# A helix–strand–helix minibinder against a DsrE family protein

The target was a DsrE family protein from a Theionarchaea archaeon.

Target sequence: MRIGIMLLTGPYQCESSDTVLHVVEAFLRKGHIVEGVFLFMDGVYNMNKYVNPSGERSIVELMDRVGERVPITACSACAQFRGMKKEFSTKNITLGGLGDLVRLMQKCDRFLVFGG

Starting 64-residue binder: MTVRVYESLAEVSPLLRAMLAAAEKKGVTVDVFTIKDDDDDDDDESDEEEERELVREILRVAER

Modelled complex:
Amino acid sequence: MRIGIMLLTGPYQCESSDTVLHVVEAFLRKGHIVEGVFLFMDGVYNMNKYVNPSGERSIVELMDRVGERVPITACSACAQFRGMKKEFSTKNITLGGLGDLVRLMQKCDRFLVFGG
Amino acid sequence: MTVRVYESLAEVSPLLRAMLAAAEKKGVTVDVFTIKDDDDDDDDESDEEEERELVREILRVAER
Repeated sequence: MRIGIMLLTGPYQCESSDTVLHVVEAFLRKGHIVEGVFLFMDGVYNMNKYVNPSGERSIVELMDRVGERVPITACSACAQFRGMKKEFSTKNITLGGLGDLVRLMQKCDRFLVFGG
Repeated sequence: MTVRVYESLAEVSPLLRAMLAAAEKKGVTVDVFTIKDDDDDDDDESDEEEERELVREILRVAER
């Protein structure tokens, strides 16, 4: 089964970032294809390498590691509205637009949206 | 922790709602999840089991 995922909330905002990390791993373990993760709205904070509070697990680093196995695209316009520059992105997450979202959904049998 | 599937797409932006509806018309099954932690009663073992059950339920929904 071909899976696409959208994440609407930032790290530490609610449990959705952690849930997405676990859900991607679970789908891969069951032999599904994870076609990609699209970070939208506040979800773009999951790409920002400067979001690294002391005393917490680094959600952004964990998301970047998922990006080594699964394409992760963050909405460029959403990032711009939030004052983020291209260099804020972690290594394995690409900035993109709604055209990339459309292409992701066209590849999928199932598309899962996580909010808060 | 509780999982809620959105009862409608009205809780997302109008543009996103339109894009998701277009994908559904083309045969993509779309599921929307809200993850709430309103009932966390402080048992660490219960929290880990709840997370495992949450992930299993999400997979069940997607695999239908």

The binder laid its strand alongside the target's last strand, forming backbone hydrogen bonds from target Asp109 to Gly115. Its first helix covered a nonpolar patch including target Leu98, Met105 and Val113, while its second followed the target helix bearing His22, Phe27 and Lys30. All structures and changes in binding came from prediction, not measurement.

Mutations always refer to the binder, and each variant was built on, and compared with, the best design so far.

## 1. Both helices and the strand

The first variant combined Leu15→Met, Ala23→Leu, Phe33→Ser and Glu63→Arg. Leu15 had touched target Leu98, Ala23 target Met105, and Phe33 target Leu112 and Phe114; Glu63 had a salt bridge to target Lys30. The set was computed to be strongly unfavorable, with no reliable placement. Losing the aromatic ring or reversing the charge could each have contributed.

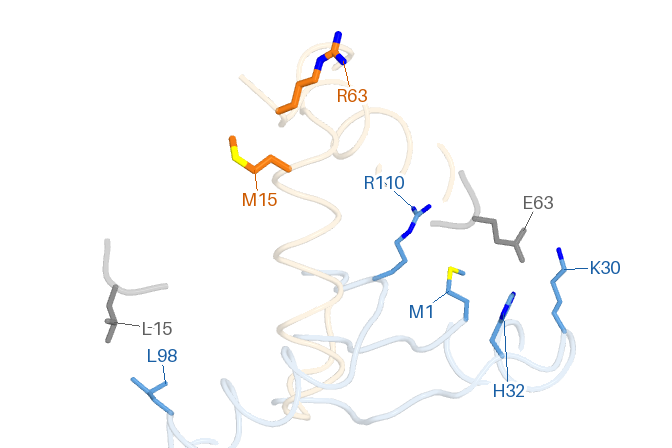
Glu63→Arg and Leu15→Met overlaid on the earlier pose near target Lys30 and Leu98, with old side chains gray, new ones orange and target residues blue. The close-ups each come from a single predicted structure, whose polar contacts are dashed; the text follows the consensus of the predictions, so the two can differ.

## 2. Position 59

Leu59→Trp replaced a second-helix residue resting against target Ala26, Phe27 and Lys30. It was predicted to destabilize the complex severely, leaving the binding mode uncertain. The indole was probably too bulky for this meeting of helices.

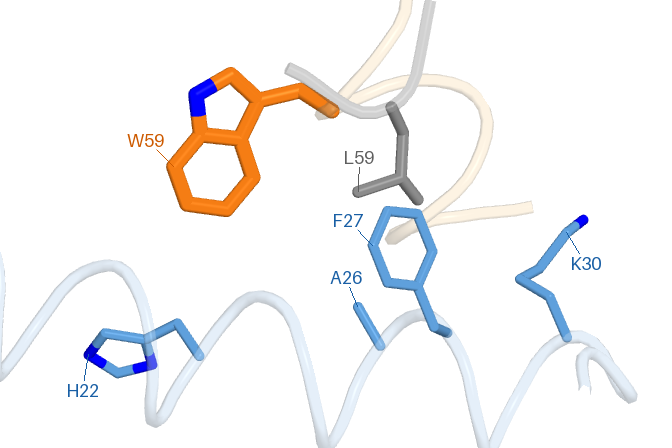
Leu59→Trp beside target Ala26, Phe27 and Lys30.

## 3. The strand and following loop

Asp31→Leu came with Asp37→Pro. Strand residue Asp31 had lain against target Leu112, whereas Asp37 had no lasting partner. The variant outperformed in silico and became the best design so far. Leu31 preserved that contact and the backbone bonds to target Phe111 and Val113, and Pro37 stayed free. A hydrocarbon plausibly suited Leu112 better than a carboxylate, although the proline may also have helped.

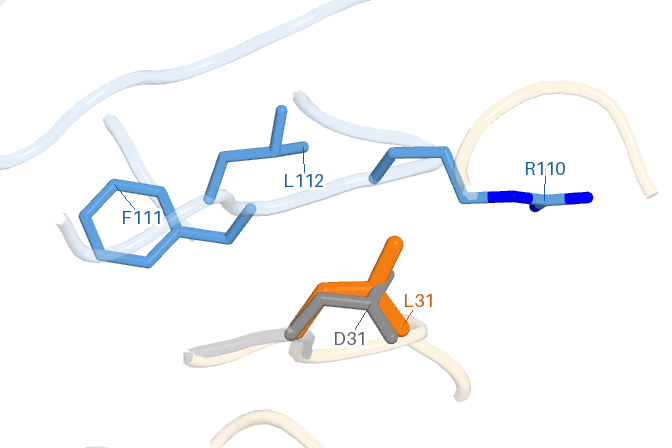
Asp31→Leu beside target Phe111 and Leu112.

## 4. The end of the second helix

Ala62→Ser and Glu63→Tyr altered neighbors: Ala62 had nestled against target Phe27 and Leu112, and Glu63 had bonded to target Lys30 and His32. The pair was computed to be highly unfavorable, and no convincing complex emerged. A hydroxyl in nonpolar surroundings and the removed negative charge were both possible causes.

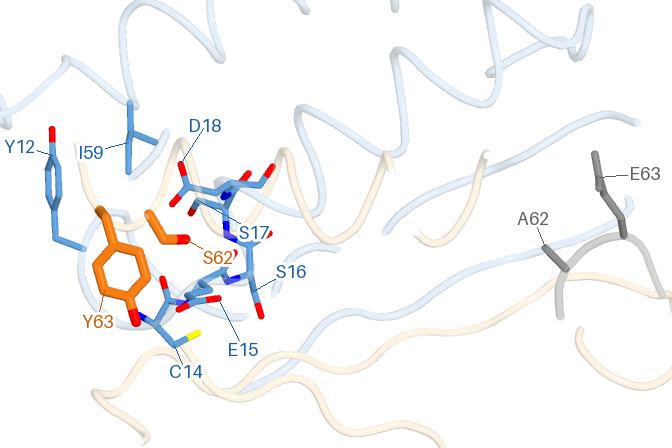
Ala62→Ser and Glu63→Tyr superimposed on the earlier pose, with target residues including Tyr12, Glu15 and Asp18.

## 5. Positions 16 and 63

Leu16→His changed a first-helix contact with target Met6 and Phe40, while Glu63→Phe changed the partner of target Lys30. This variant underperformed badly in silico and lacked a dependable pose. Each mutation arguably mismatched its surroundings, putting a polar ring among nonpolar groups or a nonpolar ring beside a charge.

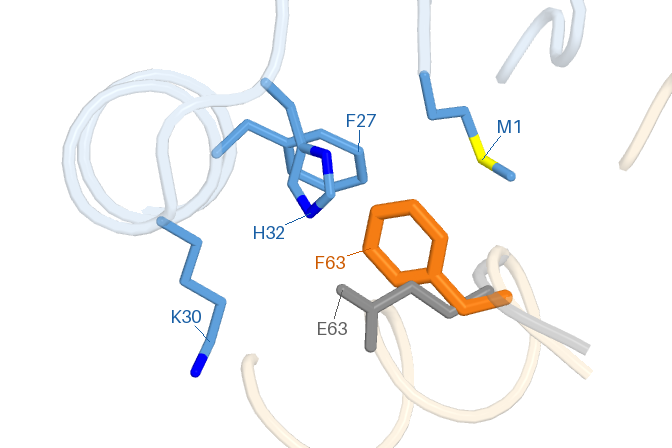
Glu63→Phe near target Lys30 and His32.

## 6. Position 54

In the second helix, Leu54→Arg replaced a side chain touching target Thr19. The mutation was predicted to stabilize the complex and was carried forward. Arg54 still leaned on Thr19, but now also hydrogen-bonded to it and formed a salt bridge with target Glu15. Its long stem apparently preserved the packing while its charged tip reached polar partners.

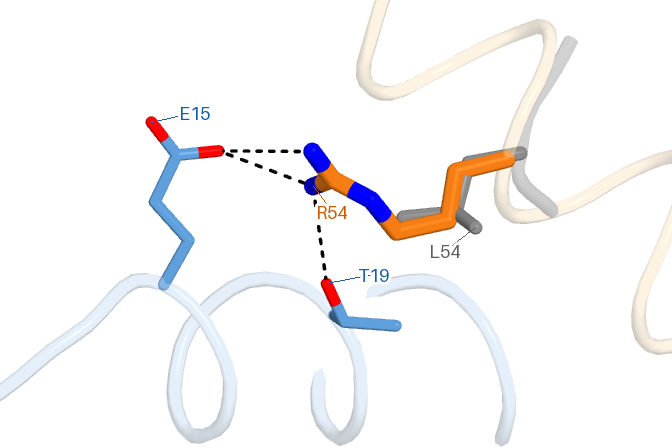
Leu54→Arg with target Glu15 and Thr19.

## 7. Positions 23, 33, 62 and 63

Ala23→Ser, Phe33→Trp, Ala62→Pro and Glu63→Phe were introduced together. The original residues had met target Met105, Phe114, Phe27 and Lys30, respectively. The computed effect was very unfavorable, and the binder could not be placed with confidence. Proline may have distorted the helix end, but crowding at position 33 or the other mutations could also have mattered.

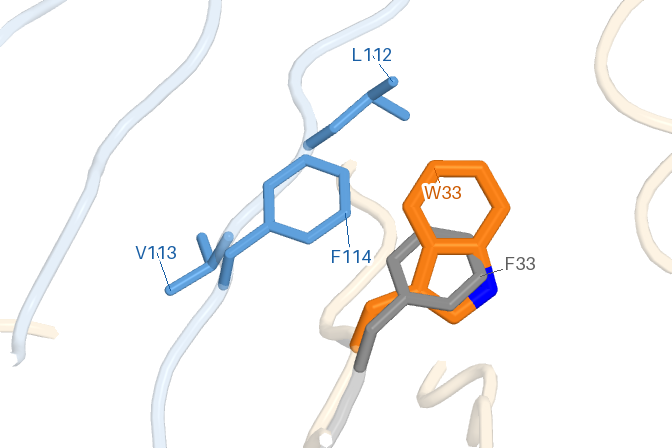
Phe33→Trp beside target Leu112 and Phe114.

## 8. Position 31

Leu31→Gln changed only the strand side chain lying on target Leu112. It underperformed in silico. Gln31 kept that contact and the backbone bonds, although binder Ile35 and Glu63 lost some packing. The comparison suggested a preference for a nonpolar group here, supporting a role for leucine in variant 3.

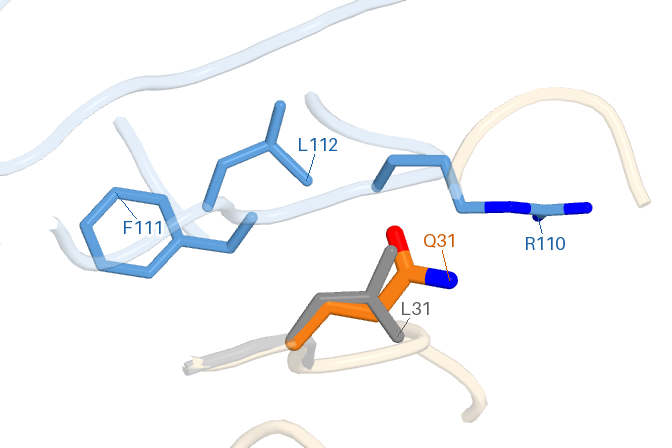
Leu31→Gln next to target Leu112.

## 9. Position 30

Val30→Ala shortened a strand residue that only grazed target Phe111. The mutation was computed to be unfavorable. Ala30 remained equally marginal, but binder Val28 and Leu31 lost their packing against target Arg110 and Leu112. Valine favors extended backbones and may have held this segment in shape.

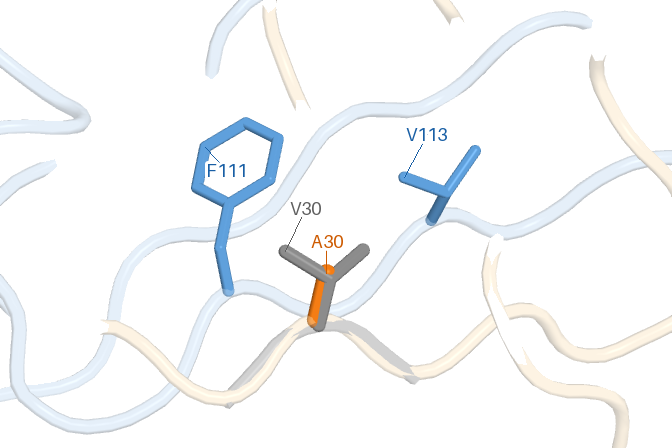
Val30→Ala near target Phe111 and Val113.

## 10. Positions 31 and 59

Leu31→Glu was paired with Leu59→Phe, exchanging leucines that had contacted target Leu112 and Phe27, respectively. A large destabilization was predicted, with no trustworthy binding mode. Charge beside Leu112 and added bulk between the helices may have acted together; charge alone was an incomplete explanation, since the starting design had docked with Asp31.

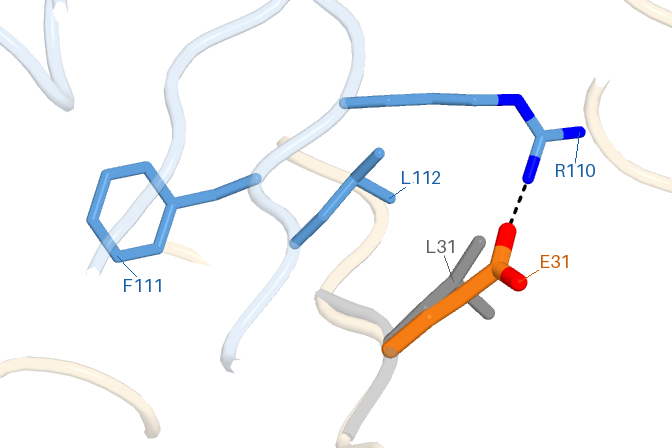
Leu31→Glu beside target Phe111 and Leu112.

## 11. Positions 35 and 59

Ile35→Val accompanied Leu59→Phe. Ile35 had touched target Thr19 and Phe114 and bonded to the backbone of target Gly115; Leu59 had rested on the target's Ala26, Phe27 and Lys30. The variant underperformed in silico. Phe59 kept those partners and added target His32, but Val35 exchanged its contacts for target Cys14. The strand end may have loosened, though either mutation could have carried the cost.

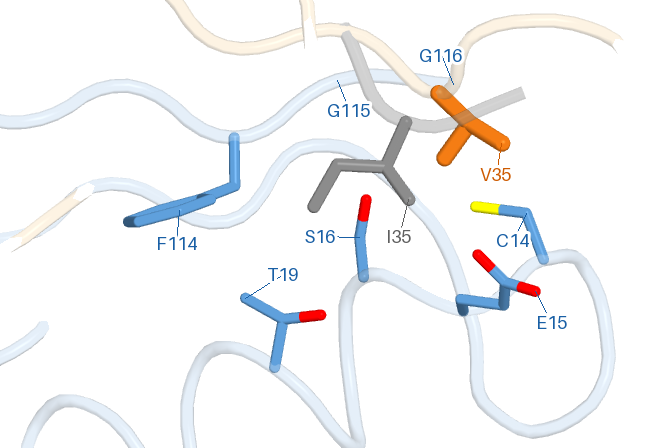
Ile35→Val among target Cys14, Thr19, Phe114 and Gly115.

## 12. Positions 19, 47, 55 and 63

This variant carried Met19→Lys, Asp47→His, Val55→Tyr and Glu63→Tyr. The old residues had faced, in order, the target's Leu98–Met105 patch, its like-charged Glu15, its His22 and Val23, and its Lys30. The combination was computed to be markedly unfavorable. His47 gained a hydrogen bond to Glu15, but Lys19 only skimmed the patch, Tyr55 lost Val23 and Tyr63 lost the salt bridge. Those losses probably outweighed the gain.

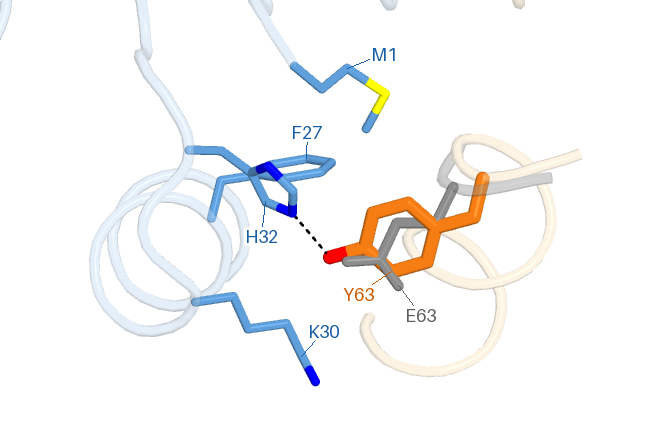
Glu63→Tyr near target Met1, Lys30 and His32.

## 13. The C-terminus

Ala62→Lys and Arg64→Leu replaced an alanine packed against target Phe27 and Leu112 and an arginine that brushed target Arg110. They were predicted to destabilize the complex. Leu64 took over the nonpolar site, Lys62 found no stable partner, and the salt bridges of binder Arg54 and Glu63 disappeared. The rearrangement seemingly cost more than the new packing returned.

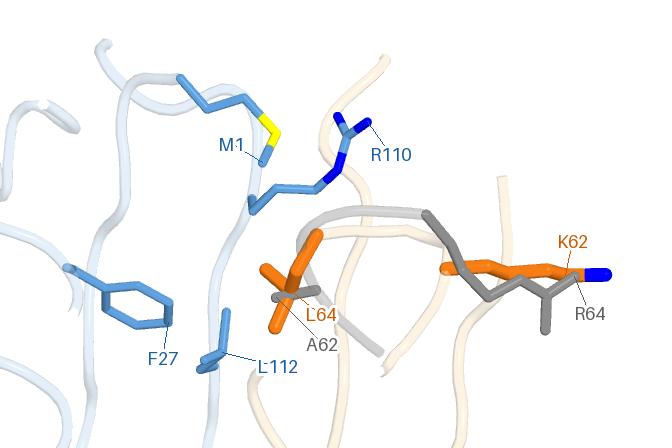
Arg64→Leu and Ala62→Lys near target Phe27 and Leu112, with the old binder overlaid on the new pose.

## 14. Positions 20, 35, 51 and 62

Leu20→Lys, Ile35→Val, Glu51→Asp and Ala62→Met came next. Leu20 had covered target Phe111 and Val113, Ile35 and Glu51 had met target Thr19, and Ala62 had touched target Phe27. The computed result was unfavorable. Met62 reached further, to target Ile3, but Lys20 left the strand, and Val35 and Asp51 lost Thr19. Binder Met19 and Ala23 also shed contacts, suggesting a less well seated first helix.

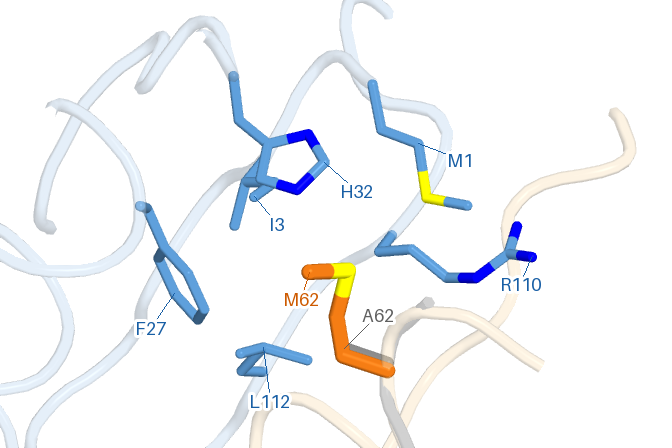
Ala62→Met among target Ile3, Phe27, His32 and Leu112.

## 15. Positions 19, 26, 31 and 55

Met19→Arg, Lys26→Ala, Leu31→Val and Val55→Trp were combined. Met19 had packed into the target's Leu98–Met105 patch and Lys26 had grazed target Gln106, while Leu31 and Val55 had touched target Leu112 and Val23. The variant underperformed greatly in silico. Val31 retained its contacts and Ala26 had none, but Arg19 hardly reached the patch and Trp55 traded Val23 for target Ala26. As in variant 12, charge at 19 and bulk at 55 were likely, but inseparable, causes.

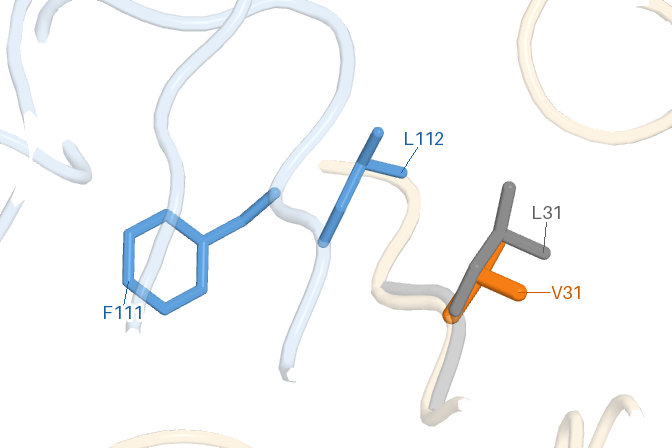
Leu31→Val against target Phe111 and Leu112.

## 16. Positions 28, 33, 51 and 59

Val28→Tyr, Phe33→Val, Glu51→Tyr and Leu59→Tyr altered residues that had touched target Arg110, Phe114, His22 and Phe27, respectively. Severe destabilization was predicted, and the pose became unreliable. The tyrosines may have crowded the interface while valine left a gap over the target strand.

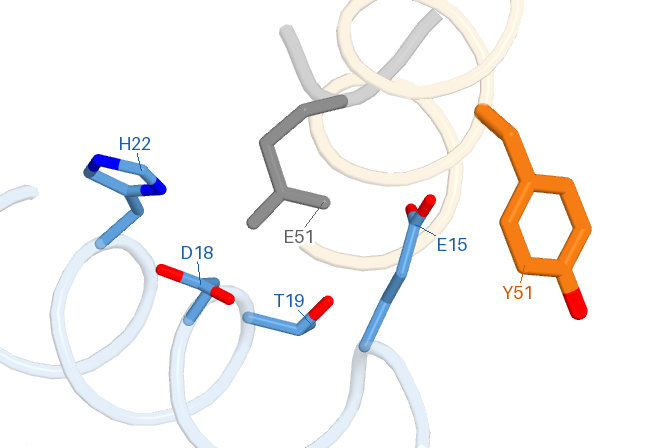
Glu51→Tyr placed on the earlier pose near target Thr19 and His22.

## 17. Positions 30, 33, 51 and 63

Val30→Leu and Phe33→His changed strand residues near target Phe111 and Phe114, while Glu51→Arg and Glu63→Lys changed partners of target His22 and Lys30. Together they were computed to be strongly unfavorable, giving no credible arrangement. Repulsion from Lys30 and a more polar ring at 33 were possible reasons.

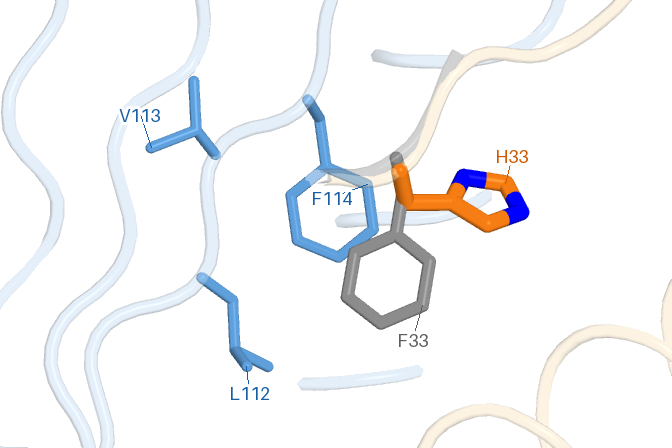
Phe33→His beside target Leu112 and Phe114.

## 18. Positions 34, 47, 50 and 51

This variant joined Thr34→Ala, Asp47→Arg, Glu50→Arg and Glu51→Leu. Thr34 had touched target Gly116, and Glu50 had no regular partner. Asp47 and Glu51 had sat near target Glu15, with Glu51 hydrogen-bonding to target Thr19 and His22.

The variant outperformed in silico and became the best design so far. Arg50 formed a salt bridge with Glu15, Leu51 packed against target Asp18, and Ala34 made only faint contact. Relief of acidic repulsion probably outweighed the lost hydrogen bonds and Arg47's approach to target Arg57, although no mutation was isolated.

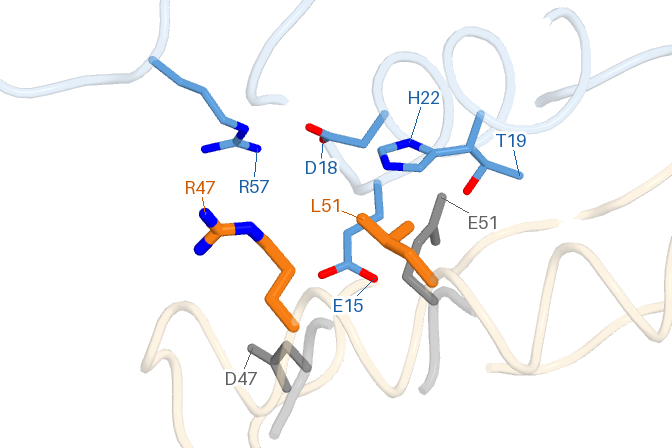
Glu51→Leu and Asp47→Arg near target Glu15, Asp18 and Arg57.

## 19. Positions 16, 19, 20 and 59

Leu16→His, Met19→Phe, Leu20→Met and Leu59→Met replaced residues that had packed against target Phe40, Leu101, Val113 and Phe27, respectively, among others. The set was predicted to destabilize the complex. Met59 kept its partners, but His16 and Met20 disengaged and Phe19 held only target Met105. With binder Leu15 and Ala23 also losing contact, the first helix was the likely source of the penalty.

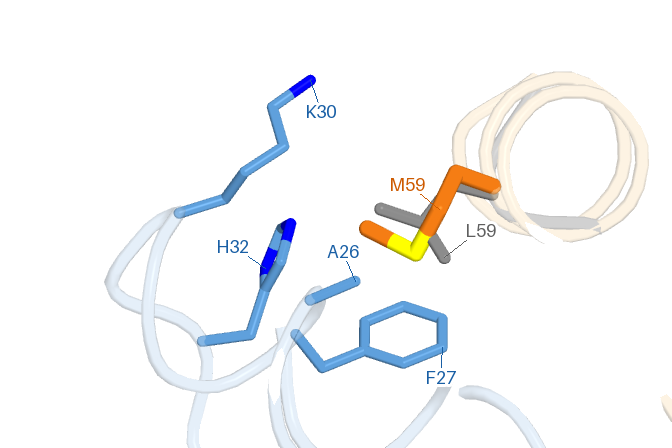
Leu59→Met against target Ala26, Phe27 and Lys30.

## The final design and what the predictions favored

Variant 18 was the best overall, with a confidently modelled interface and a large predicted advantage over the start. It carried Asp31→Leu, Thr34→Ala, Asp37→Pro, Asp47→Arg, Glu50→Arg, Glu51→Leu and Leu54→Arg.

Final sequence: MTVRVYESLAEVSPLLRAMLAAAEKKGVTVLVFAIKPDDDDDDDESREERLRERVREILRVAER

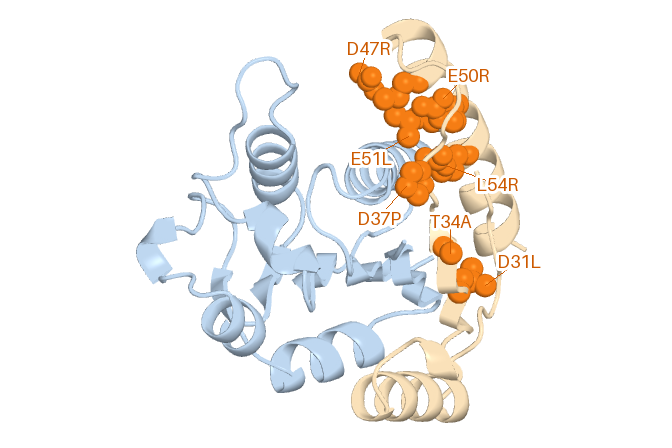
The final complex, with the target pale blue, the binder pale orange and side chains that differ from the start as orange spheres.

The predictions favored a binder strand paired with the target's, carrying Val30 and nonpolar Leu31, Phe33 and Ile35. They favored aliphatic packing from binder Leu15, Leu16, Met19, Leu20 and Ala23 over the target's hydrophobic patch, and modestly sized Val55, Leu59 and Ala62 against its helix. Charge was best matched locally, with binder arginines at 50 and 54 facing target Glu15 and binder Glu63 facing target Lys30.

Single mutations argued against tryptophan at 59, glutamine at 31 and alanine at 30. Combined mutations gave more tentative warnings against polar or charged groups at 16, 19 and 20, large rings at 55, acids near target Glu15, and replacing binder Phe33 or Glu63.